Researcher: The target is a bacterial tetratricopeptide repeat protein: MFGQWKKILVVAIVAFVLYMGCNSQTMLKTESFFRKENPNLAMTPKVCYFLGNIAYMTFRYQLAVSIIDRNLKDFPYAPGATNAEFRRALSYEKLGKYDTAIKYYEEFLFAHPKDNRYESVSNRVAKLKALHQES

The starting antibody Fv, with heavy (HC) and light (LC) chains each numbered sequentially: VH: EVQLQQSGAELVRPGSSVKISCKGSGYNFNFLFMNWVKQRPGQGLEWIGQILINAGATNYNGKFKGKATLTADKSSSTAYMQLSSLTSEDSAVYFCASSDPEYYQAMAFWGQGTSVTVSS VL: DIVLTQSPASLTVSLGQRATISCRASESVDYRGISVMHWYQQKPGQPPKLLIYRASTLASGIPARFSGSGSRTDFTLTINPVEADDVATYYCQQQLPGRVTFGGGTKLEIK

A model of the two together, with the target as the first chain:
């Protein structure tokens, strides 16, 4: 009995994730539903950060930044916030907005000195500055 | 032993520029933010800005944009601050101070200070 | 800019007594639920020295008679008991990304 329910649940989760990856309107509707109807539900920050991750993983970087900015404003203490800060900087880099990416990478370095990505992010800032020569 | 060694005192004329240095030793400063802090005689501390030595990326206090220019030489672990268009208001002691990840970016290491005196 | 208001501007205490220094921020200095407020000691003719970081954590080598408390906008540095070596000016400093500011300082003197 439990084995069958676990299999059904896994299939449903995978199907939902694939559907979300293929349909930006469904992602935005899901976000809106949780934010409007269930703002205080413990799952709401988790769902909203997950949607930002899906947008990033499906190469929708402008959508990802939009969702991440709302999440960091409304759920700044939630467990996914640090990774979302990193992915926001990555998303701006992928969009070719290098000055903005550098700004957010530096904020990440300043705010999260114990993150295991610290040295790699510092080196990435140096590489972006050298390639851009924007100073 | 971790040290920040600043360049010596400067006596300069109004309207000129000065460039002071801060050399780090005894630690890898490349991943650190180097801060610059102003202190006028008998007054408090004022943050000027910071530079990530590895990247040369800077952030300034808006009050000091156009007054201070921060640069770094990664290979010598040396940060520089240039002050331009000097006036008597720029007469102060200037400190460099390193933010350190081990102290959650608090300014853990300080240079001895460089006195800049602007007199006509 | 975040304004840090320290009180009192000057404090005179007897040896062995408690000194309490207040720092109030014009807006919250919490980042991700952690108050990024630091405390420094400066003796005349010397650079500042880090005492406490993140509101309440002692820096390496700082005596346990120094302690910090507070969150968001209201912070306190406590020295108990005060010793002769503690004659100095004390500064609070907030460290939100890109927005670093210092308090005006509190001068501690021994009666």
């Amino acid at each position: 009995m439990f084995g069958q329910w676990k299999k059904i649940l896994v299939v449903a989760i995978v199907a939902f994730v694939l559907y979300m990856g293929c349909n930006s309107q469904t992602m935005l509707k899901t976000e809106s539903f949780f934010r409007k109807e269930n703002p205080n539900l413990a799952m709401t920050p988790k769902v909203c950060y997950f949607l930002g991750n899906i947008a990033y993983m499906t190469f929708r970087y402008q959508l990802a930044v939009s969702i991440i900015d709302r999440n960091l404003k409304d759920f700044p203490y939630a467990p996914g916030a640090t990774n979302a800060e990193f992915r926001r900087a990555l998303s701006y880099e992928k969009l070719g907005k290098y000055d903005t990416a550098i700004k957010y990478y530096e904020e990440f370095l300043f705010a999260h000195p114990k993150d295991n990505r610290y040295e790699s992010v510092s080196n990435r800032v140096a590489k972006l500055k050298a390639l851009h020569q924007e100073s | 032993e971790v040290q920040l060694q600043q360049s010596g005192a400067e006596l300069v004329r109004p309207g000129s520029s000065v460039k002071i240095s801060c050399k780090g030793s005894g630690y890898n400063f490349n991943f650190l933010f180097m801060n610059w802090v102003k202190q006028r005689p008998g007054q408090g501390l004022e943050w000027i800005g910071q530079i990530l030595i590895n990247a040369g990326a800077t952030n300034y206090n808006g009050k000091f944009k156009g007054k201070a220019t921060l640069t770094a030489d990664k290979s010598s672990s040396t940060a520089y601050m240039q002050l331009s268009s000097l006036t008597s208001e720029d007469s102060a002691v200037y400190f460099c101070a390193s933010s350190d990840p081990e102290y959650y970016q608090a300014m853990a290491f300080w240079g001895q200070g460089t006195s800049v005196t602007v007199s006509s | 800019d975040i304004v840090l208001t320290q009180s009192p501007a000057s404090l005179t205490v007897s040896l062995g007594q408690r000194a309490t220094i207040s720092c109030r921020a014009s807006e919250s200095v919490d980042y991700r639920g952690i108050s990024v407020m630091h405390w420094y000691q400066q003796k005349p003719g010397q650079p500042p020295k880090l005492l406490i970081y993140r509101a309440s954590t002692l820096a390496s080598g700082i005596p346990a008679r120094f302690s910090g408390s507070g969150s968001r906008t209201d912070f306190t540095l406590t020295i108990n008991p005060v010793e002769a070596d503690d004659v100095a000016t004390y500064y609070c400093q907030q460290q939100l990304p890109g927005r670093v500011t210092f308090g005006g300082g509190t001068k501690l003197e021994i009666k």

Modeller: All structures and outcomes here are predicted by computation, not measured.

Researcher: Would a design with LC G33Y and P97Q be a stronger or weaker candidate?

Modeller: Much weaker, the prediction says, with no reliable pose. In the parent, LC Gly33 grazes target Tyr77 and LC Pro97 rests against target Glu107 and Phe110. Losing proline's rigid ring may unsettle that loop, though either substitution could be responsible.

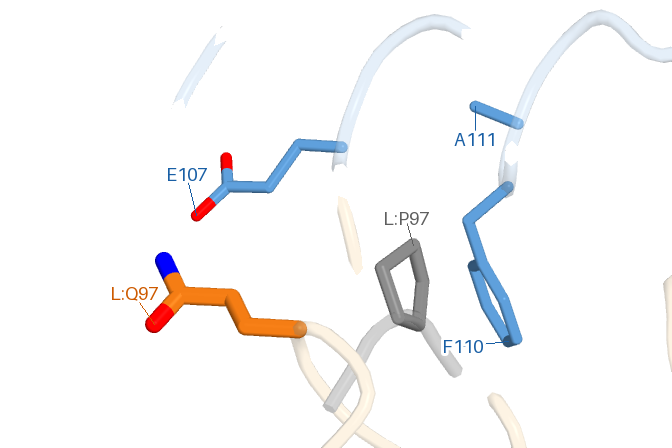
LC P97Q near target Glu107, Phe110 and Ala111, with the old side chain gray, the new orange and the target blue. Dashes in these pictures mark polar contacts in a single prediction; the text follows the consensus of the predictions, so the two can differ.

Researcher: What are HC F33Y and LC P97W likely to do to binding?

Modeller: Likely diminish it greatly; no convincing complex forms. HC Phe33 and LC Pro97 both contact target Phe110, and Phe33 also meets target Leu109. An added hydroxyl or a bulky indole may fit this nonpolar patch poorly.

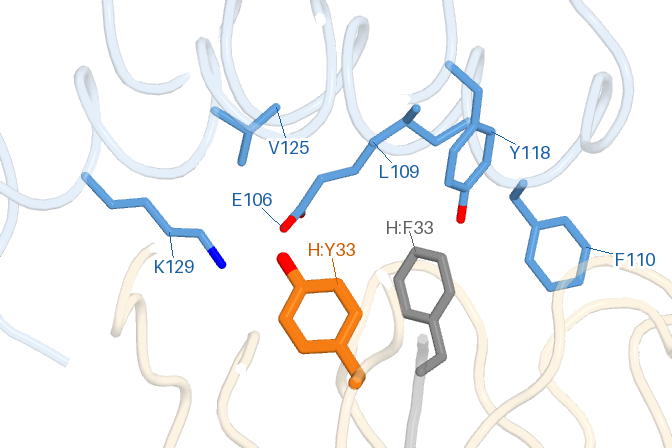
HC F33Y near target Leu109 and Phe110.

Researcher: Characterise the outcome of HC A57V with LC G33M.

Modeller: Improved binding is predicted, so this becomes the parent. Both positions previously only brushed the target. HC Val57 now reaches target Ile102, Glu106 and Lys129, and LC Met33 lies against target Pro76 and Tyr77. The added contact plausibly outweighs a lost salt bridge between HC Glu102 and target Lys114.

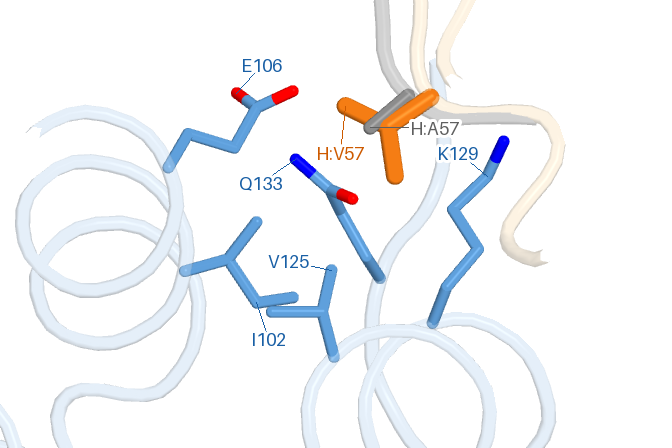
HC A57V near target Ile102, Glu106 and Lys129.

Researcher: Following HC F31L and Y104P, how does the design compare with the parent?

Modeller: It is predicted to bind far worse, without a dependable pose. The parent's HC Phe31 covers target Tyr118, Glu119 and Ser122, while HC Tyr104 meets target Pro113 and Lys114. Both rings go, and proline may also distort CDR-H3.

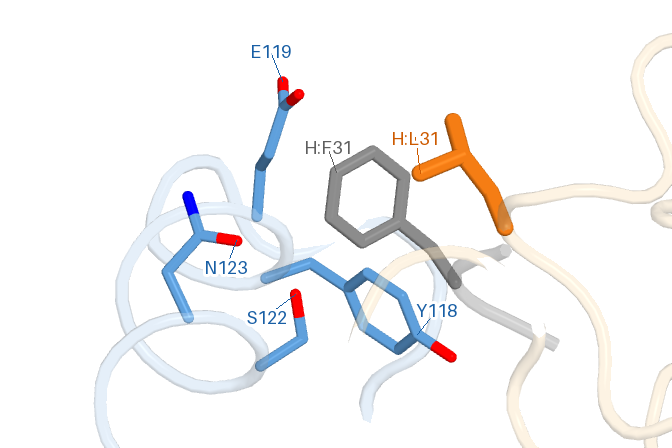
HC F31L near target Tyr118, Glu119 and Ser122.

Researcher: True or false: HC L52N with N54W changes binding very little.

Modeller: False; predicted binding deteriorates sharply and the pose is uncertain. HC Asn54 hydrogen-bonds to target Ser122 and Asn123, an arrangement tryptophan is unlikely to reproduce. Replacing HC Leu52 also puts a polar amide near target Leu109 and Val125.

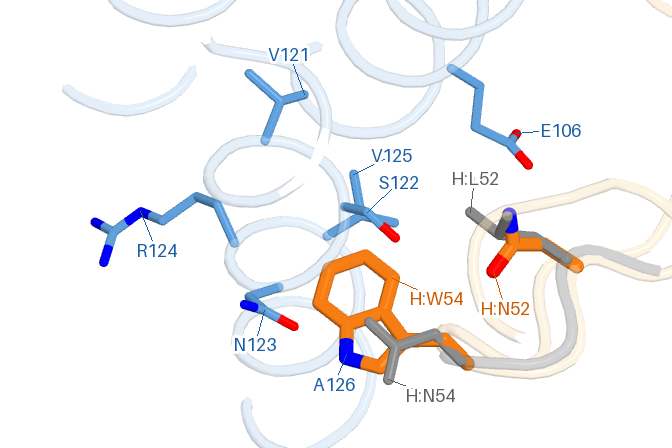
HC N54W and L52N, laid onto the parent's pose, near target Ser122, Asn123 and Val125.

Researcher: Would HC V57T with LC V100Y make a stronger or weaker candidate?

Modeller: Stronger, by prediction, and both carry forward. Threonine keeps valine's branched shape but adds a hydroxyl that hydrogen-bonds to target Glu106. LC Tyr100 reaches target Phe110, where valine had no lasting contact. Either gain could matter, and some contacts elsewhere are lost.

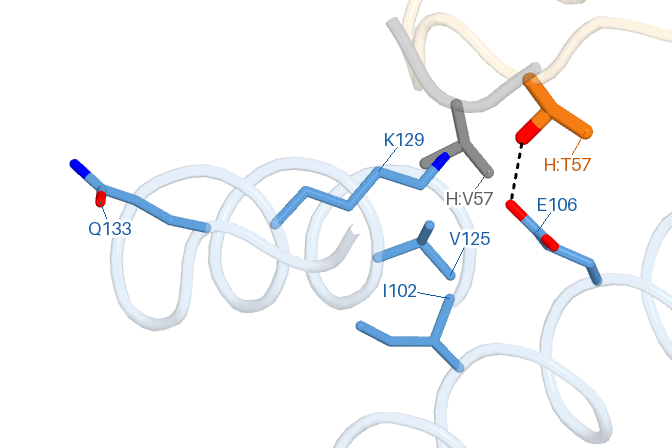
HC V57T near target Glu106 and Lys129.

Researcher: What is likely to follow from HC Y104A and LC R32Q?

Modeller: Much poorer predicted binding, with no credible pose. Neutral glutamine cannot keep LC Arg32's salt bridge to target Glu85, and alanine is probably too short to replace HC Tyr104 against target Pro113 and Lys114.

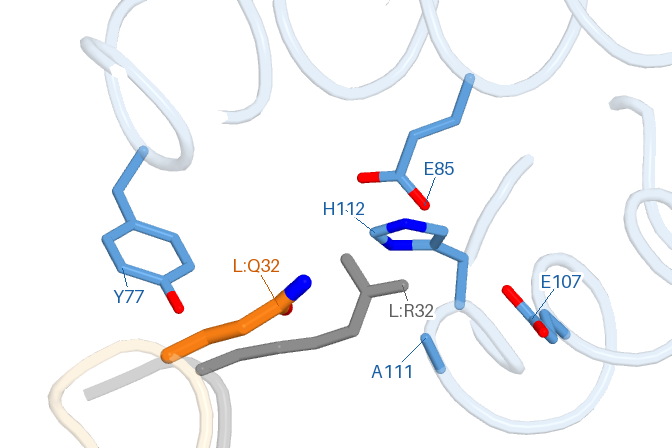
LC R32Q, laid onto the parent's pose, near target Tyr77, Glu85 and Ala111.

Researcher: Characterise the effect of HC G56L with LC Y31S.

Modeller: Severely impaired binding, as modelled. HC Leu56, like glycine, only skims target Lys129. LC Ser31 loses tyrosine's contacts with target Phe110 and Ala111, and HC Phe33 also leaves Phe110. The missing ring seems the likelier cause.

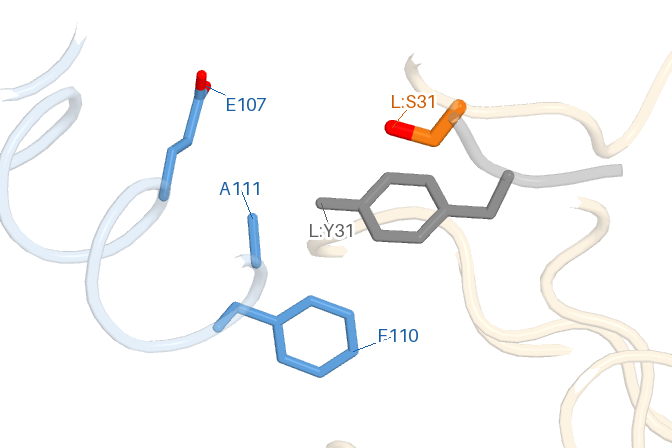
LC Y31S near target Phe110 and Ala111.

Researcher: With HC F31L and LC Y31F, how does the design compare?

Modeller: It is expected to bind worse than the parent. LC Phe31 preserves tyrosine's contacts. HC Leu31 keeps the backbone hydrogen bond to target Tyr118, but of the three residues phenylalanine covered it retains only target Glu119. That suggests the broad ring matters, though the lost LC hydroxyl may contribute.

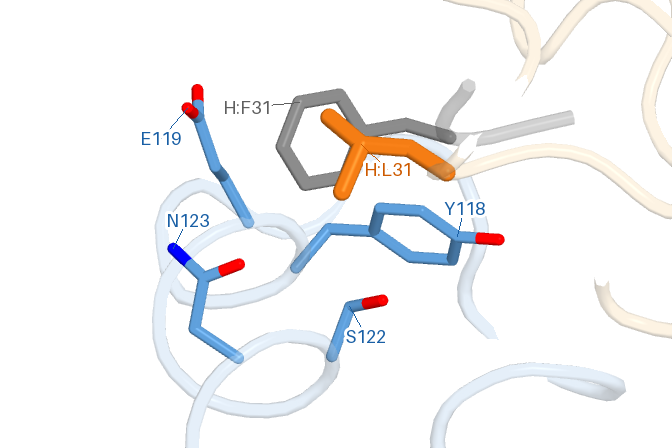
HC F31L near target Tyr118, Glu119, Ser122 and Asn123.

Researcher: True or false: HC G56T with LC P97D makes little difference.

Modeller: False; modelled binding falls steeply, leaving no trustworthy pose. HC Gly56 has little contact to lose, although branched threonine could strain its loop. At LC 97, aspartate puts a charge where proline lay against target Phe110.

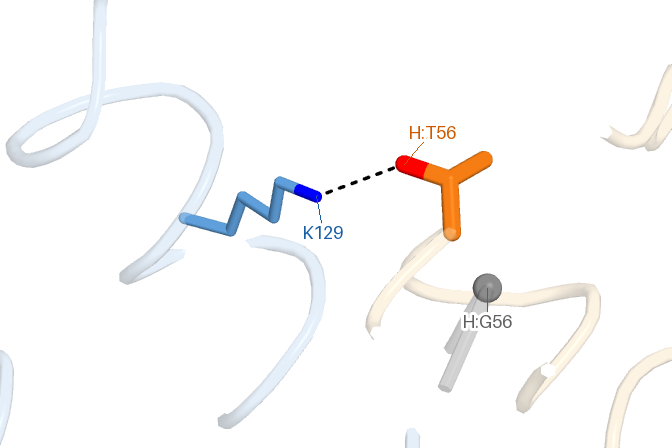
HC G56T near target Lys129.

Researcher: Is HC A106G with LC P97Q a stronger or weaker candidate?

Modeller: Far weaker, it seems, with the predicted pose unresolved. HC Ala106 has no stable target contact, whereas LC Pro97 touches target Phe110. Every design replacing this proline fares badly, which implicates it, though it never changes alone.

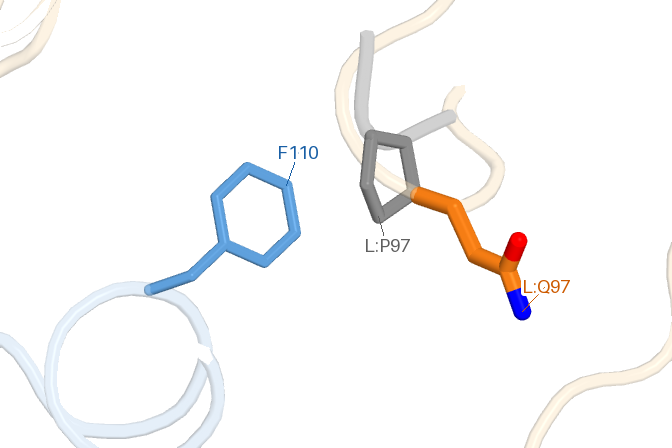
LC P97Q near target Phe110.

Researcher: What are HC L52F, S99G and Q105W likely to do?

Modeller: Likely enhance binding, making this the parent. HC Phe52 presses against target Leu109 and Ser122, which leucine only grazed. HC Trp105 keeps glutamine's hydrogen bond to the backbone of target Phe110 and extends its packing to target Pro113 and Tyr118. The larger rings plausibly fill space; HC 99 makes no persistent contact either way.

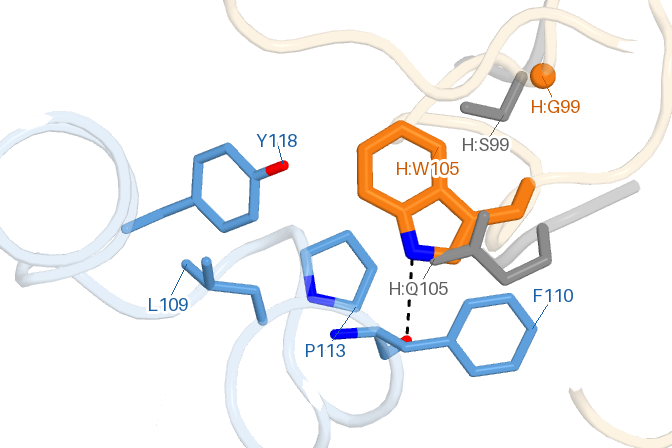
HC Q105W and S99G, with target Leu109, Phe110, Pro113 and Tyr118.

Researcher: Characterise binding after HC G56E, HC Y104E and LC R32K.

Modeller: Essentially unchanged in the prediction, so the parent stays. LC Lys32 keeps the salt bridge to target Glu85 but loses target Tyr77. HC Glu104 trades tyrosine's packing for a salt bridge to target Lys114, perhaps an even exchange. HC Glu56 still hardly meets target Lys129.

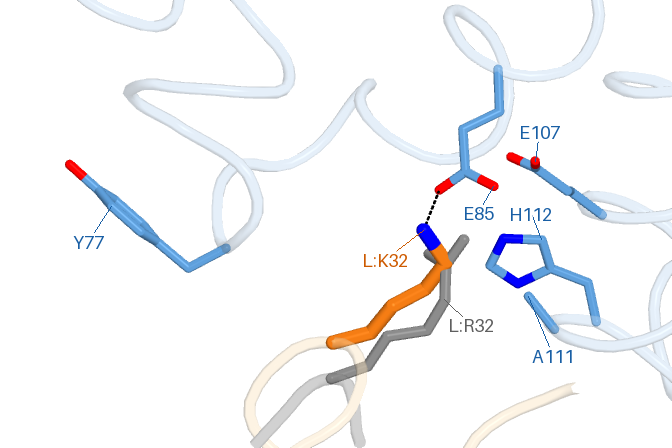
LC R32K near target Tyr77, Glu85 and Ala111.

Researcher: Following HC F52L, HC W105Q and LC M33G, how does binding compare?

Modeller: It is predicted to be far worse. These reversions loosen HC 52 from target Leu109 and Ser122 and take HC 105 off target Phe110. HC Gln105 hydrogen-bonds to target Tyr118, and the LC Gly33 backbone to target Tyr77, but these apparently cannot replace the larger side chains' packing.

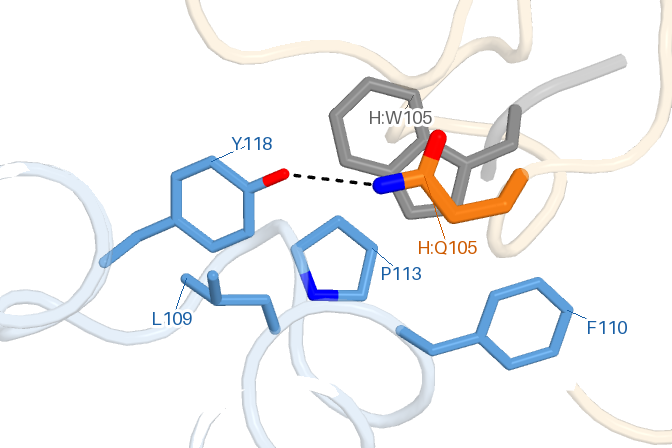
HC W105Q near target Phe110, Pro113 and Tyr118.

Researcher: True or false: HC N30D, HC F52I and LC Y100T change binding very little.

Modeller: False; predicted binding deteriorates. HC Ile52 contacts target Glu106 instead of Leu109 and Ser122, and LC Thr100 loses tyrosine's by now slight contact with target Phe110. HC 30 stays unengaged. Removing the rings may explain the decline, but LC Arg32 and Met33 also slip off target Tyr77.

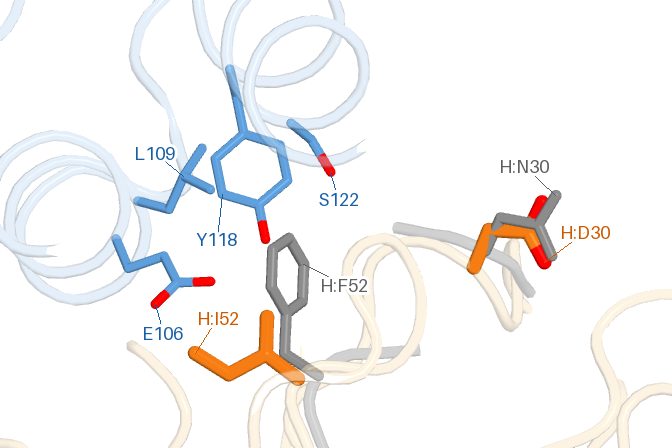
HC F52I and N30D, with target Glu106, Leu109 and Ser122.

Researcher: Which design is best overall?

Modeller: The one carrying HC L52F, A57T, S99G and Q105W with LC G33M and V100Y, predicted to bind far better than the start, in a confident pose: VH: EVQLQQSGAELVRPGSSVKISCKGSGYNFNFLFMNWVKQRPGQGLEWIGQIFINAGTTNYNGKFKGKATLTADKSSSTAYMQLSSLTSEDSAVYFCASGDPEYYWAMAFWGQGTSVTVSS VL: DIVLTQSPASLTVSLGQRATISCRASESVDYRMISVMHWYQQKPGQPPKLLIYRASTLASGIPARFSGSGSRTDFTLTINPVEADDVATYYCQQQLPGRYTFGGGTKLEIK

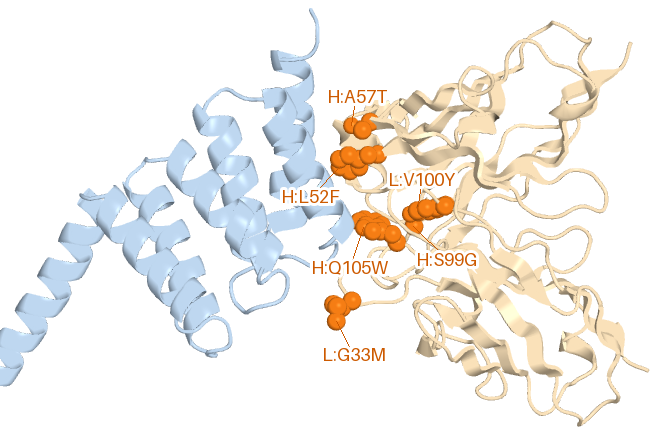
The final complex, target pale blue and binder pale orange, with side chains that differ from the start as orange spheres.

Researcher: What does this target want from a binder?

Modeller: The predictions favor surrounding target Phe110 with rings: HC Phe33 and Trp105, and LC Tyr31 and Pro97. They also favor aromatics at HC 31 and 52 against the target helix bearing Ser122, and methionine at LC 33 against target Tyr77.

The preferred polar partners are HC Asn54 for target Ser122 and Asn123, HC Thr57 for target Glu106 and Lys129, and a positive charge at LC 32 for target Glu85. HC 104 appears to accept tyrosine or glutamate beside target Lys114.

They disfavor replacing LC Pro97 or HC Asn54, neutralising LC 32, and swapping interface aromatics for small side chains. Because substitutions always come in groups, each individual preference remains an inference.